The target was a UXT homolog-like protein from Tenebrionidae, the darkling beetles. Its binding site lay almost entirely on helices, a long surface mixing aromatic and aliphatic side chains with charged and polar ones.

The target sequence: MMSPTEVSKKIKDYETFLEDTLKRDLADVQNILKDKVKKYKEWEEVQQVTKTINEFKEKDRDMVVRVGLGCGVHVSGEVSDYERTFVNIGLGCLLEMDCDEADKYSNIRMRSLKKDIDHYRSLAVHVKVNIKMVLLAISELQSLMLNK

The starting design, a 68-residue minibinder with two helices: MRFRILEKLDELVEFLRKAAEETERAIRRLKERDDDDDDDDEEEIEILEARLAIYKKQIPRFLALISS

Predicted starting complex, target first:
């Protein structure tokens, strides 16, 4: 049979473990996870750009324009400067790759980040379960102090 | 018939031990599966080792808490 002093000490020890170990570990895992998700979304944006460019390519350069020379004479002009389009989209650090290389590389990076995210999500769940169990244990100990 | 959380803390430690063992096995499989030059496996090993380090920190602290 535990004395009130022994129960109070156990509550304090459990709270210390909760604060110094479990909550700290959860915060660390959540910060890493947040960074990985942010990087995943950045690569997702790169992939959307490559898909848009490929859709323009599939339409066989529908950006053919007509240039009038006067007297009813016209010539066809074609916009074919895809390299400037890459620069103007704001992908400067990745613009040294063509569209197919960027798509392949983005897929590799996203697959790797997905594995990382899944590992850290699972770890976060484990730590959250531990936190919940310790909180319930503290609640049970507090109940013992109130039953007098 | 009474459910008591304090009695379940031993099960939680065992759960953590099993999770650590599974993580160790996953690391061993990756190291044995391929050559030393595999870059994708090396990154996954680093993540699994970080995960294992957390389990190895929590288990002895939890045991000390339960034993006191």

All structures and binding effects described here came from computation rather than experiment. Each round made one change to the template, the best design up to that point.

The first round tried E43G, which scored below the starting design. E43, in the binder's second helix, had hydrogen-bonded to target S112, though it sat near the like-charged D116. With glycine, the binder could not be placed reliably on the target. Glycine offers no side-chain hydrogen bond and tends to loosen helices, and either could have mattered.

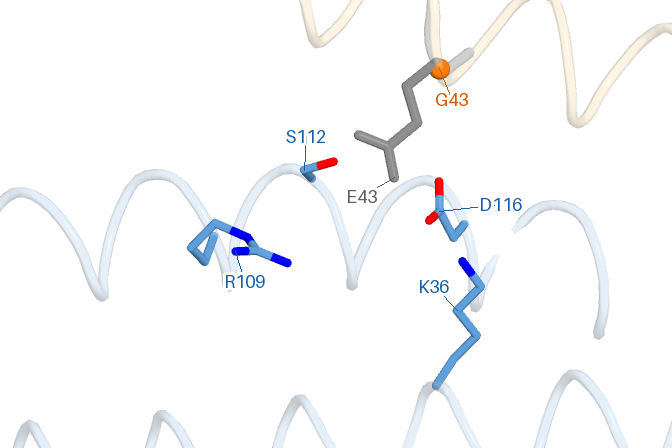
E43G beside target K36, R109, S112 and D116, with the old side chain in gray, the new one in orange and target residues in blue. Here and below, any dashes link polar atoms that lie close in one sampled model; the description keeps to bonds found in a majority of the models.

L65I was predicted to weaken binding sharply. Near the end of the second helix, L65 had rested against target D13, Y14 and F17, and the variant had no dependable binding position. Isoleucine is the same size as leucine but branches closer to the backbone, so this aromatic patch may have been sensitive to shape.

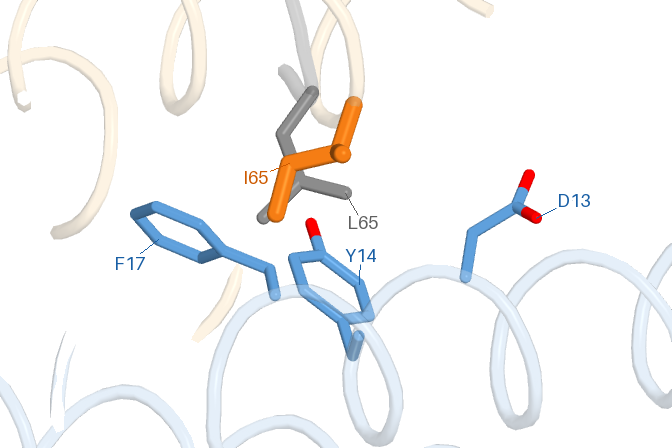
L65I with target D13, Y14 and F17.

Next came S68F, which scored far below the template. The binder's last residue had made a backbone hydrogen bond to target K10. Phenylalanine could in principle make that bond too, yet the modelled complex became uncertain, perhaps because a large ring did not suit this polar edge.

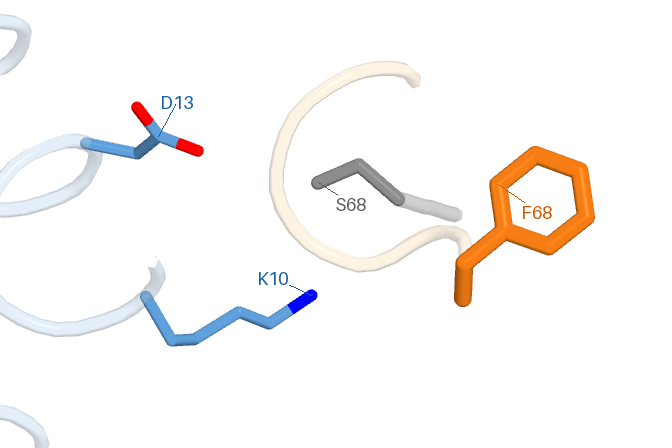
S68F near target K10 and D13.

E43Y brought a large predicted loss of binding. The binder's hydrogen bond to target S112 gave way to an arrangement too uncertain to read. Tyrosine can form hydrogen bonds, but it probably could not match glutamate's shape and charge.

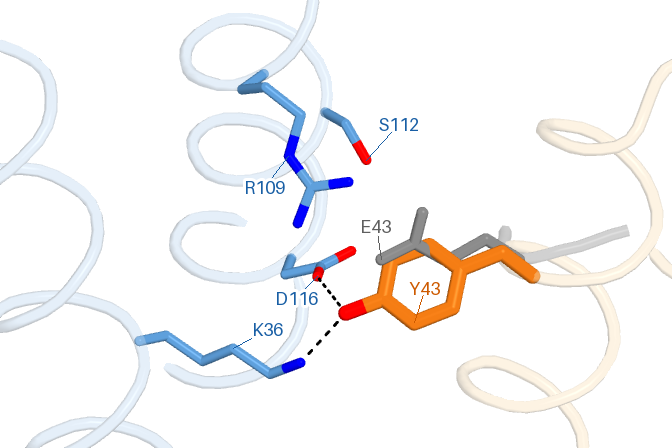
E43Y among target K36, R109, S112 and D116.

F15L scored above the template and became the new one. In the binder's first helix, F15 had leaned on target H126, whereas leucine made no consistent contact with the target. The contacts alone did not explain the gain, though the smaller side chain may have let the helix settle more comfortably.

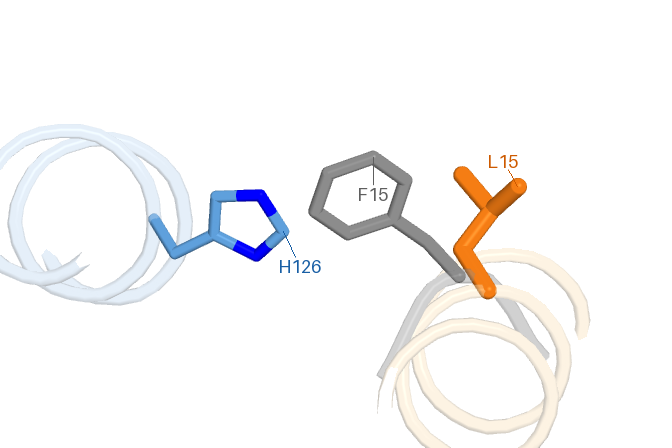
F15L next to target H126.

With L6M, predicted binding weakened greatly. L6, early in the first helix, had nestled against target Y14, A137 and L141 while its backbone hydrogen-bonded to E140. Methionine left the binder's placement in doubt. It is also hydrophobic, but its slender, flexible chain may have filled that space less well.

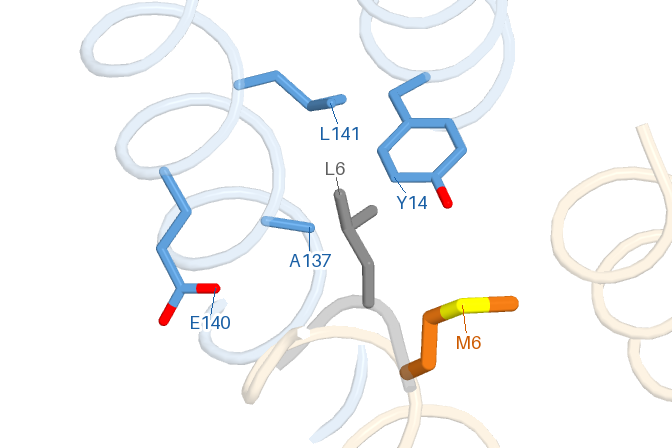
L6M with target Y14, A137, E140 and L141.

R4H scored below the template. In the loop before the binder's first helix, both arginine and histidine made a backbone hydrogen bond to target E140, so the contacts gave no clear reason. Losing a full positive charge near that glutamate was one possibility.

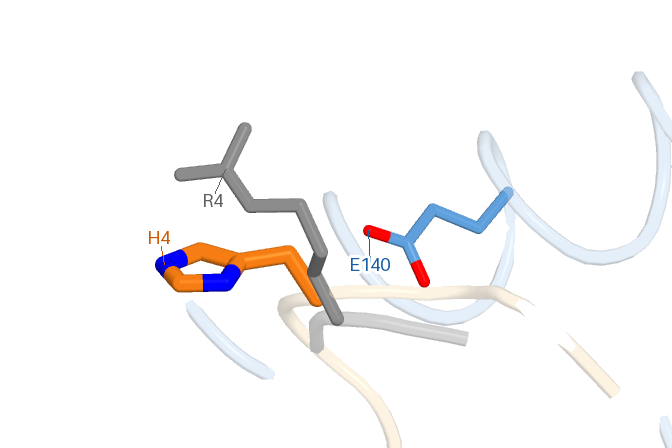
R4H beside target E140.

R51I was predicted to strengthen binding greatly, and it joined F15L in the template. Midway along the second helix, R51 had hydrogen-bonded to target S122 and the backbone of H119, and had touched L123. Isoleucine gave up those bonds and lay against H119, Y120 and L123. A compact hydrophobic side chain probably suited these rings and leucine better than a long charged one.

The surrounding contacts shifted too. Binder E44 and L48 now touched target H119, and binder A19 reached H126. Meanwhile binder I47 left H119, L9 left M133, and E43 lost a salt bridge to target K36.

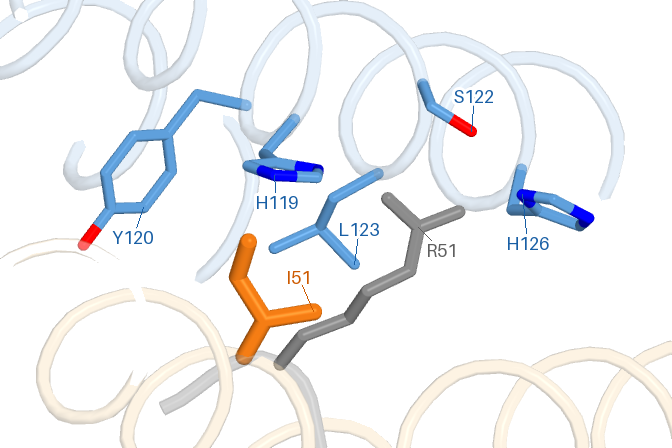
R51I with target H119, Y120, S122, L123 and H126.

F3E scored far below this new template. F3, in the binder's opening loop, had covered target L144, and the glutamate variant found no reliable position. A carboxylate is a poor partner for leucine, and the nearby target E140 may also have repelled it.

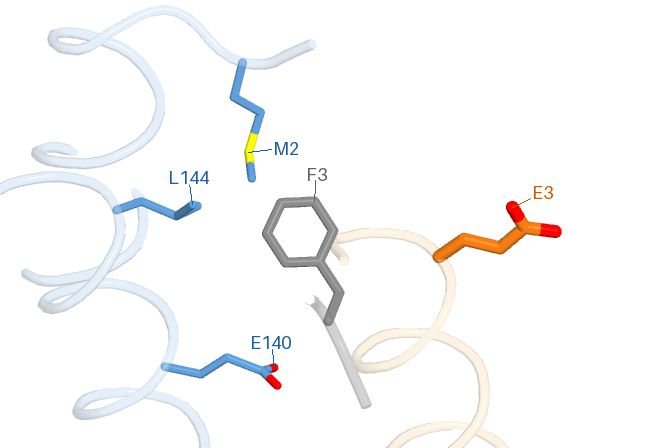
F3E laid onto the earlier design's pose, with target M2, E140 and L144.

A steep drop in predicted binding followed K8F. K8, in the first helix, had no lasting target contact to lose, yet the complex became uncertain with phenylalanine. The contacts did not account for this result.

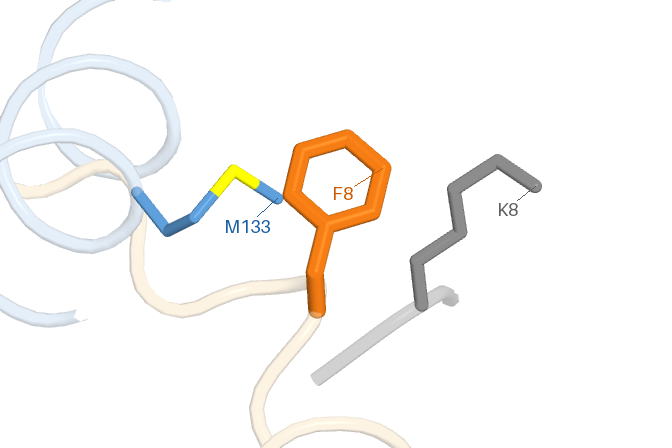
K8F superimposed on the earlier design's pose, near target M133.

L6I also scored far below the template. Leucine's fit against target Y14, A137 and L141, with its backbone bond to E140, was replaced by an unreliable placement. Taken with L6M, this suggested that the position needed leucine's particular shape as well as its hydrophobicity.

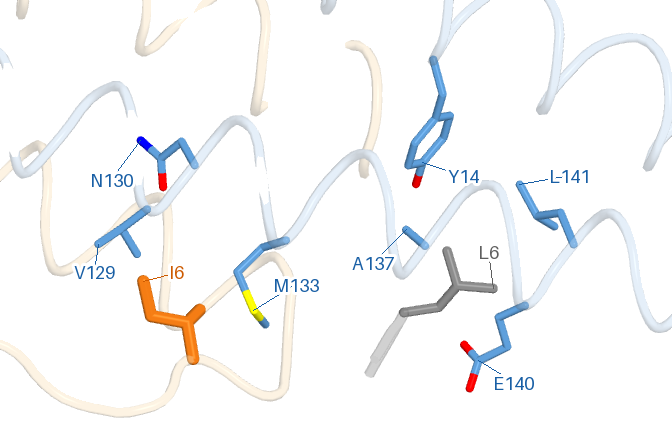
L6I laid onto the earlier design's pose, with target Y14, V129, N130, M133, A137, E140 and L141.

E43L was predicted to weaken binding severely. Leucine could not make the hydrogen bond to target S112, and the binder's position was again unclear. Glycine, tyrosine and leucine had all removed the like-charge pairing with target D116 and all scored lower, so the carboxylate apparently contributed more than it cost.

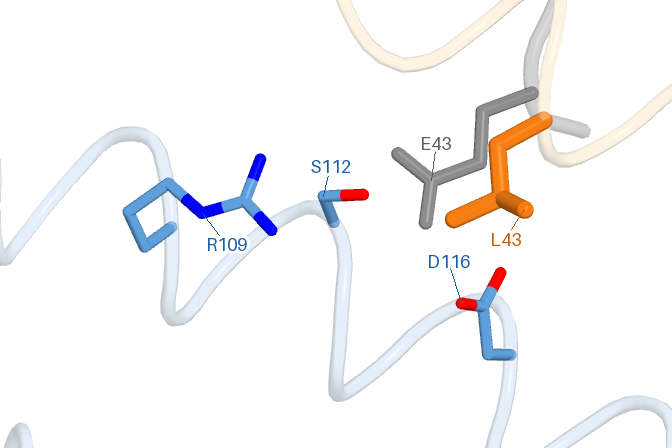
E43L placed on the earlier design's pose, with target R109, S112 and D116.

R4M landed far below the template in score. Arginine's bond to target E140 had come from the backbone, which methionine shares, but no dependable complex emerged. As with histidine, the missing positive charge was a plausible, unproven cause.

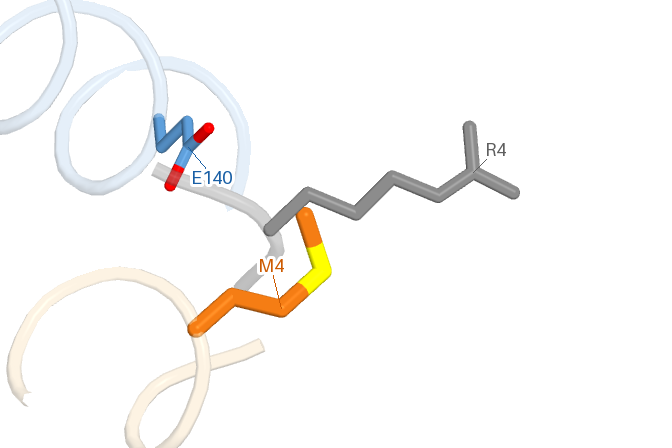
R4M near target E140.

For L9Q, the prediction was much weaker binding. L9, in the first helix, had sat against the ring of target Y14, and glutamine left the binding arrangement unresolved. Its polar amide was probably a poor substitute on that hydrophobic surface.

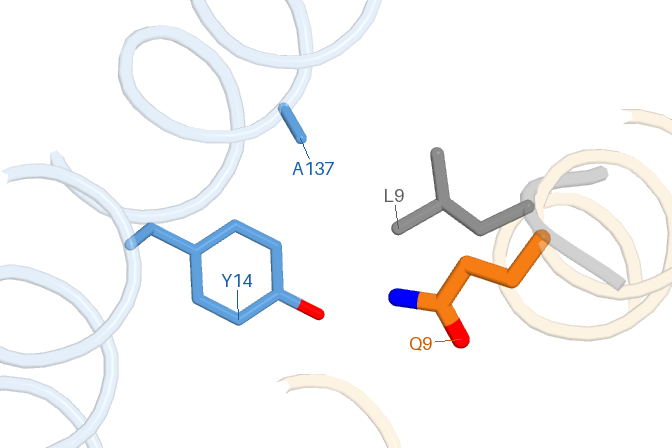
L9Q overlaid on the earlier design's pose, with target Y14 and A137.

S68Y scored far below the template. Where serine had made its backbone bond to target K10, tyrosine gave no trustworthy placement. The hydroxyl did not rescue the ring, which pointed to bulk as a likely problem for both aromatic changes at the binder's tip.

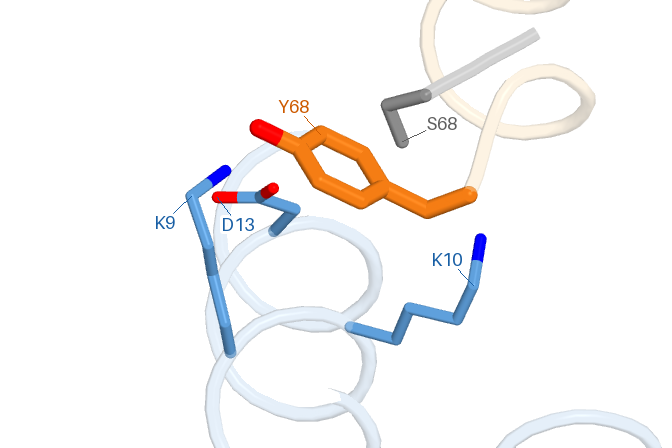
S68Y laid onto the earlier design's pose, with target K9, K10 and D13.

I5K was predicted to weaken binding by a wide margin. At the start of the first helix, I5 had touched target M133, L136, A137 and E140, with a backbone hydrogen bond to E140. The lysine variant could not be positioned with confidence. Any attraction to E140 was probably outweighed by putting a charge on a largely hydrophobic patch.

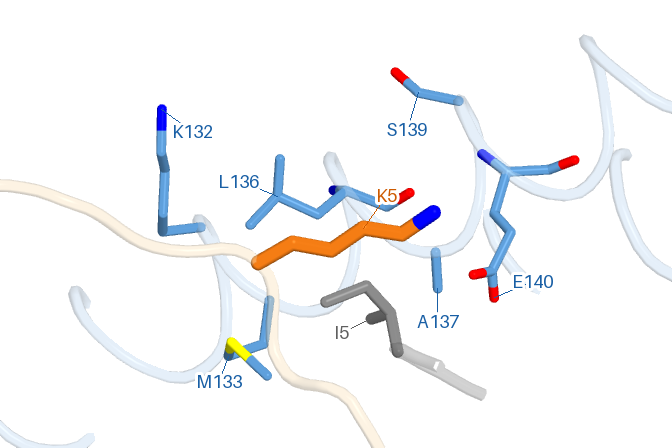
I5K set on the earlier design's pose, with target K132, M133, L136, A137, S139 and E140.

L16N scored above the template and was carried forward with F15L and R51I. L16, in the first helix, had only grazed target H126 and N130, while asparagine hydrogen-bonded to N130. An amide likely made better use of this polar spot. Elsewhere, binder L9 regained target M133, Q58 touched target L22, and E43 formed a salt bridge with target R109.

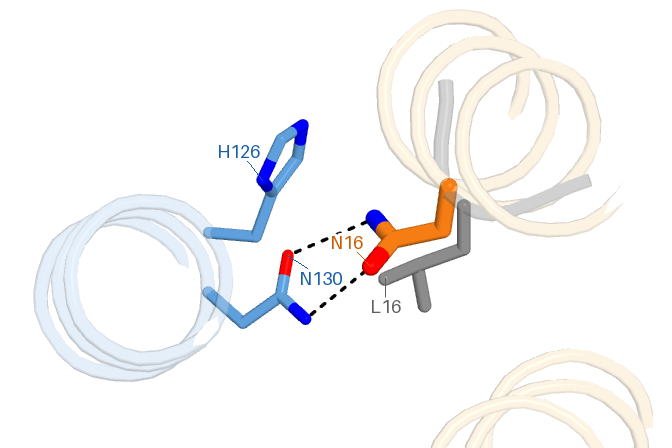
L16N with target H126 and N130.

I5V left predicted binding about the same, and the template kept isoleucine. Valine preserved the contacts with target L136, A137 and E140, including the backbone bond, and also touched M133. Unlike lysine, it stayed branched and hydrophobic, which was apparently enough.

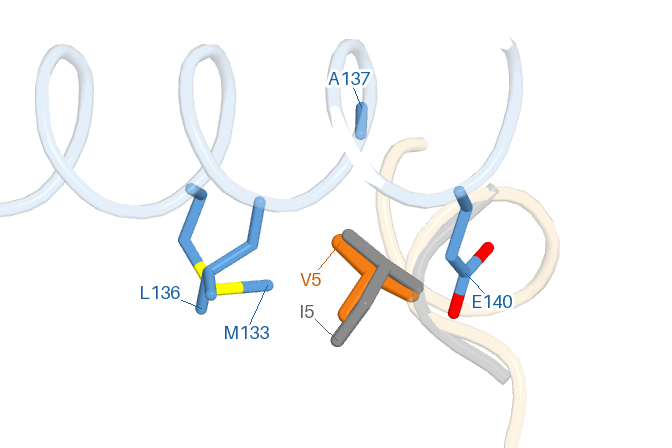
I5V with target M133, L136, A137 and E140.

The best design overall was F15L+L16N+R51I. It scored far above the start and had a confidently predicted interface.

Its sequence: MRFRILEKLDELVELNRKAAEETERAIRRLKERDDDDDDDDEEEIEILEAILAIYKKQIPRFLALISS

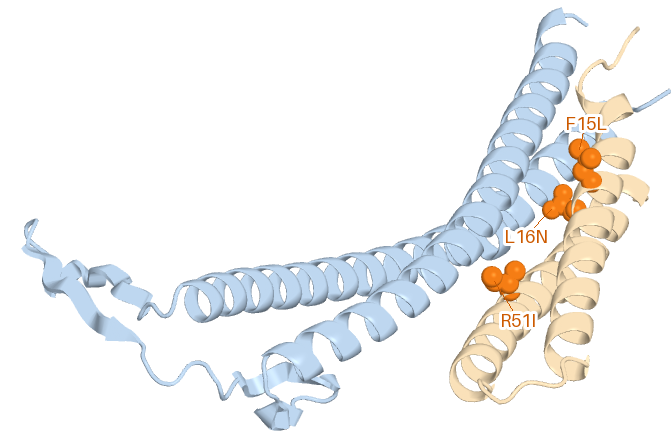
The whole final complex, with the target in pale blue, the binder in pale orange and side chains that differ from the start as orange spheres.

For this target, the predictions favored well-fitted hydrophobic side chains at both ends of the binder and midway along its second helix. Binder F3 covered target L144, isoleucine or valine at 5 met L136 and A137, and leucines at 6, 9 and 65 gathered around target Y14. Isoleucine at 51, against target H119, Y120 and L123, gave the largest predicted gain, and leucine was preferred to phenylalanine at 15.

Polar side chains were favored where they had partners: binder N16 with target N130, and binder E43 with target R109 and S112. The backbone of binder residues 4 to 6 bonded to target E140, with arginine preferred at 4. Binder Y55, K57, Q58 and R61 added polar links to target H126, D25 and T21, though these were never varied.

The predictions argued against charged or polar replacements at binder positions 3, 5 and 9, aromatic rings at 8 and 68, and giving up the glutamate at 43. Even mild-looking swaps deserved caution, since isoleucine or methionine at 6 and isoleucine at 65 were all predicted to weaken binding greatly.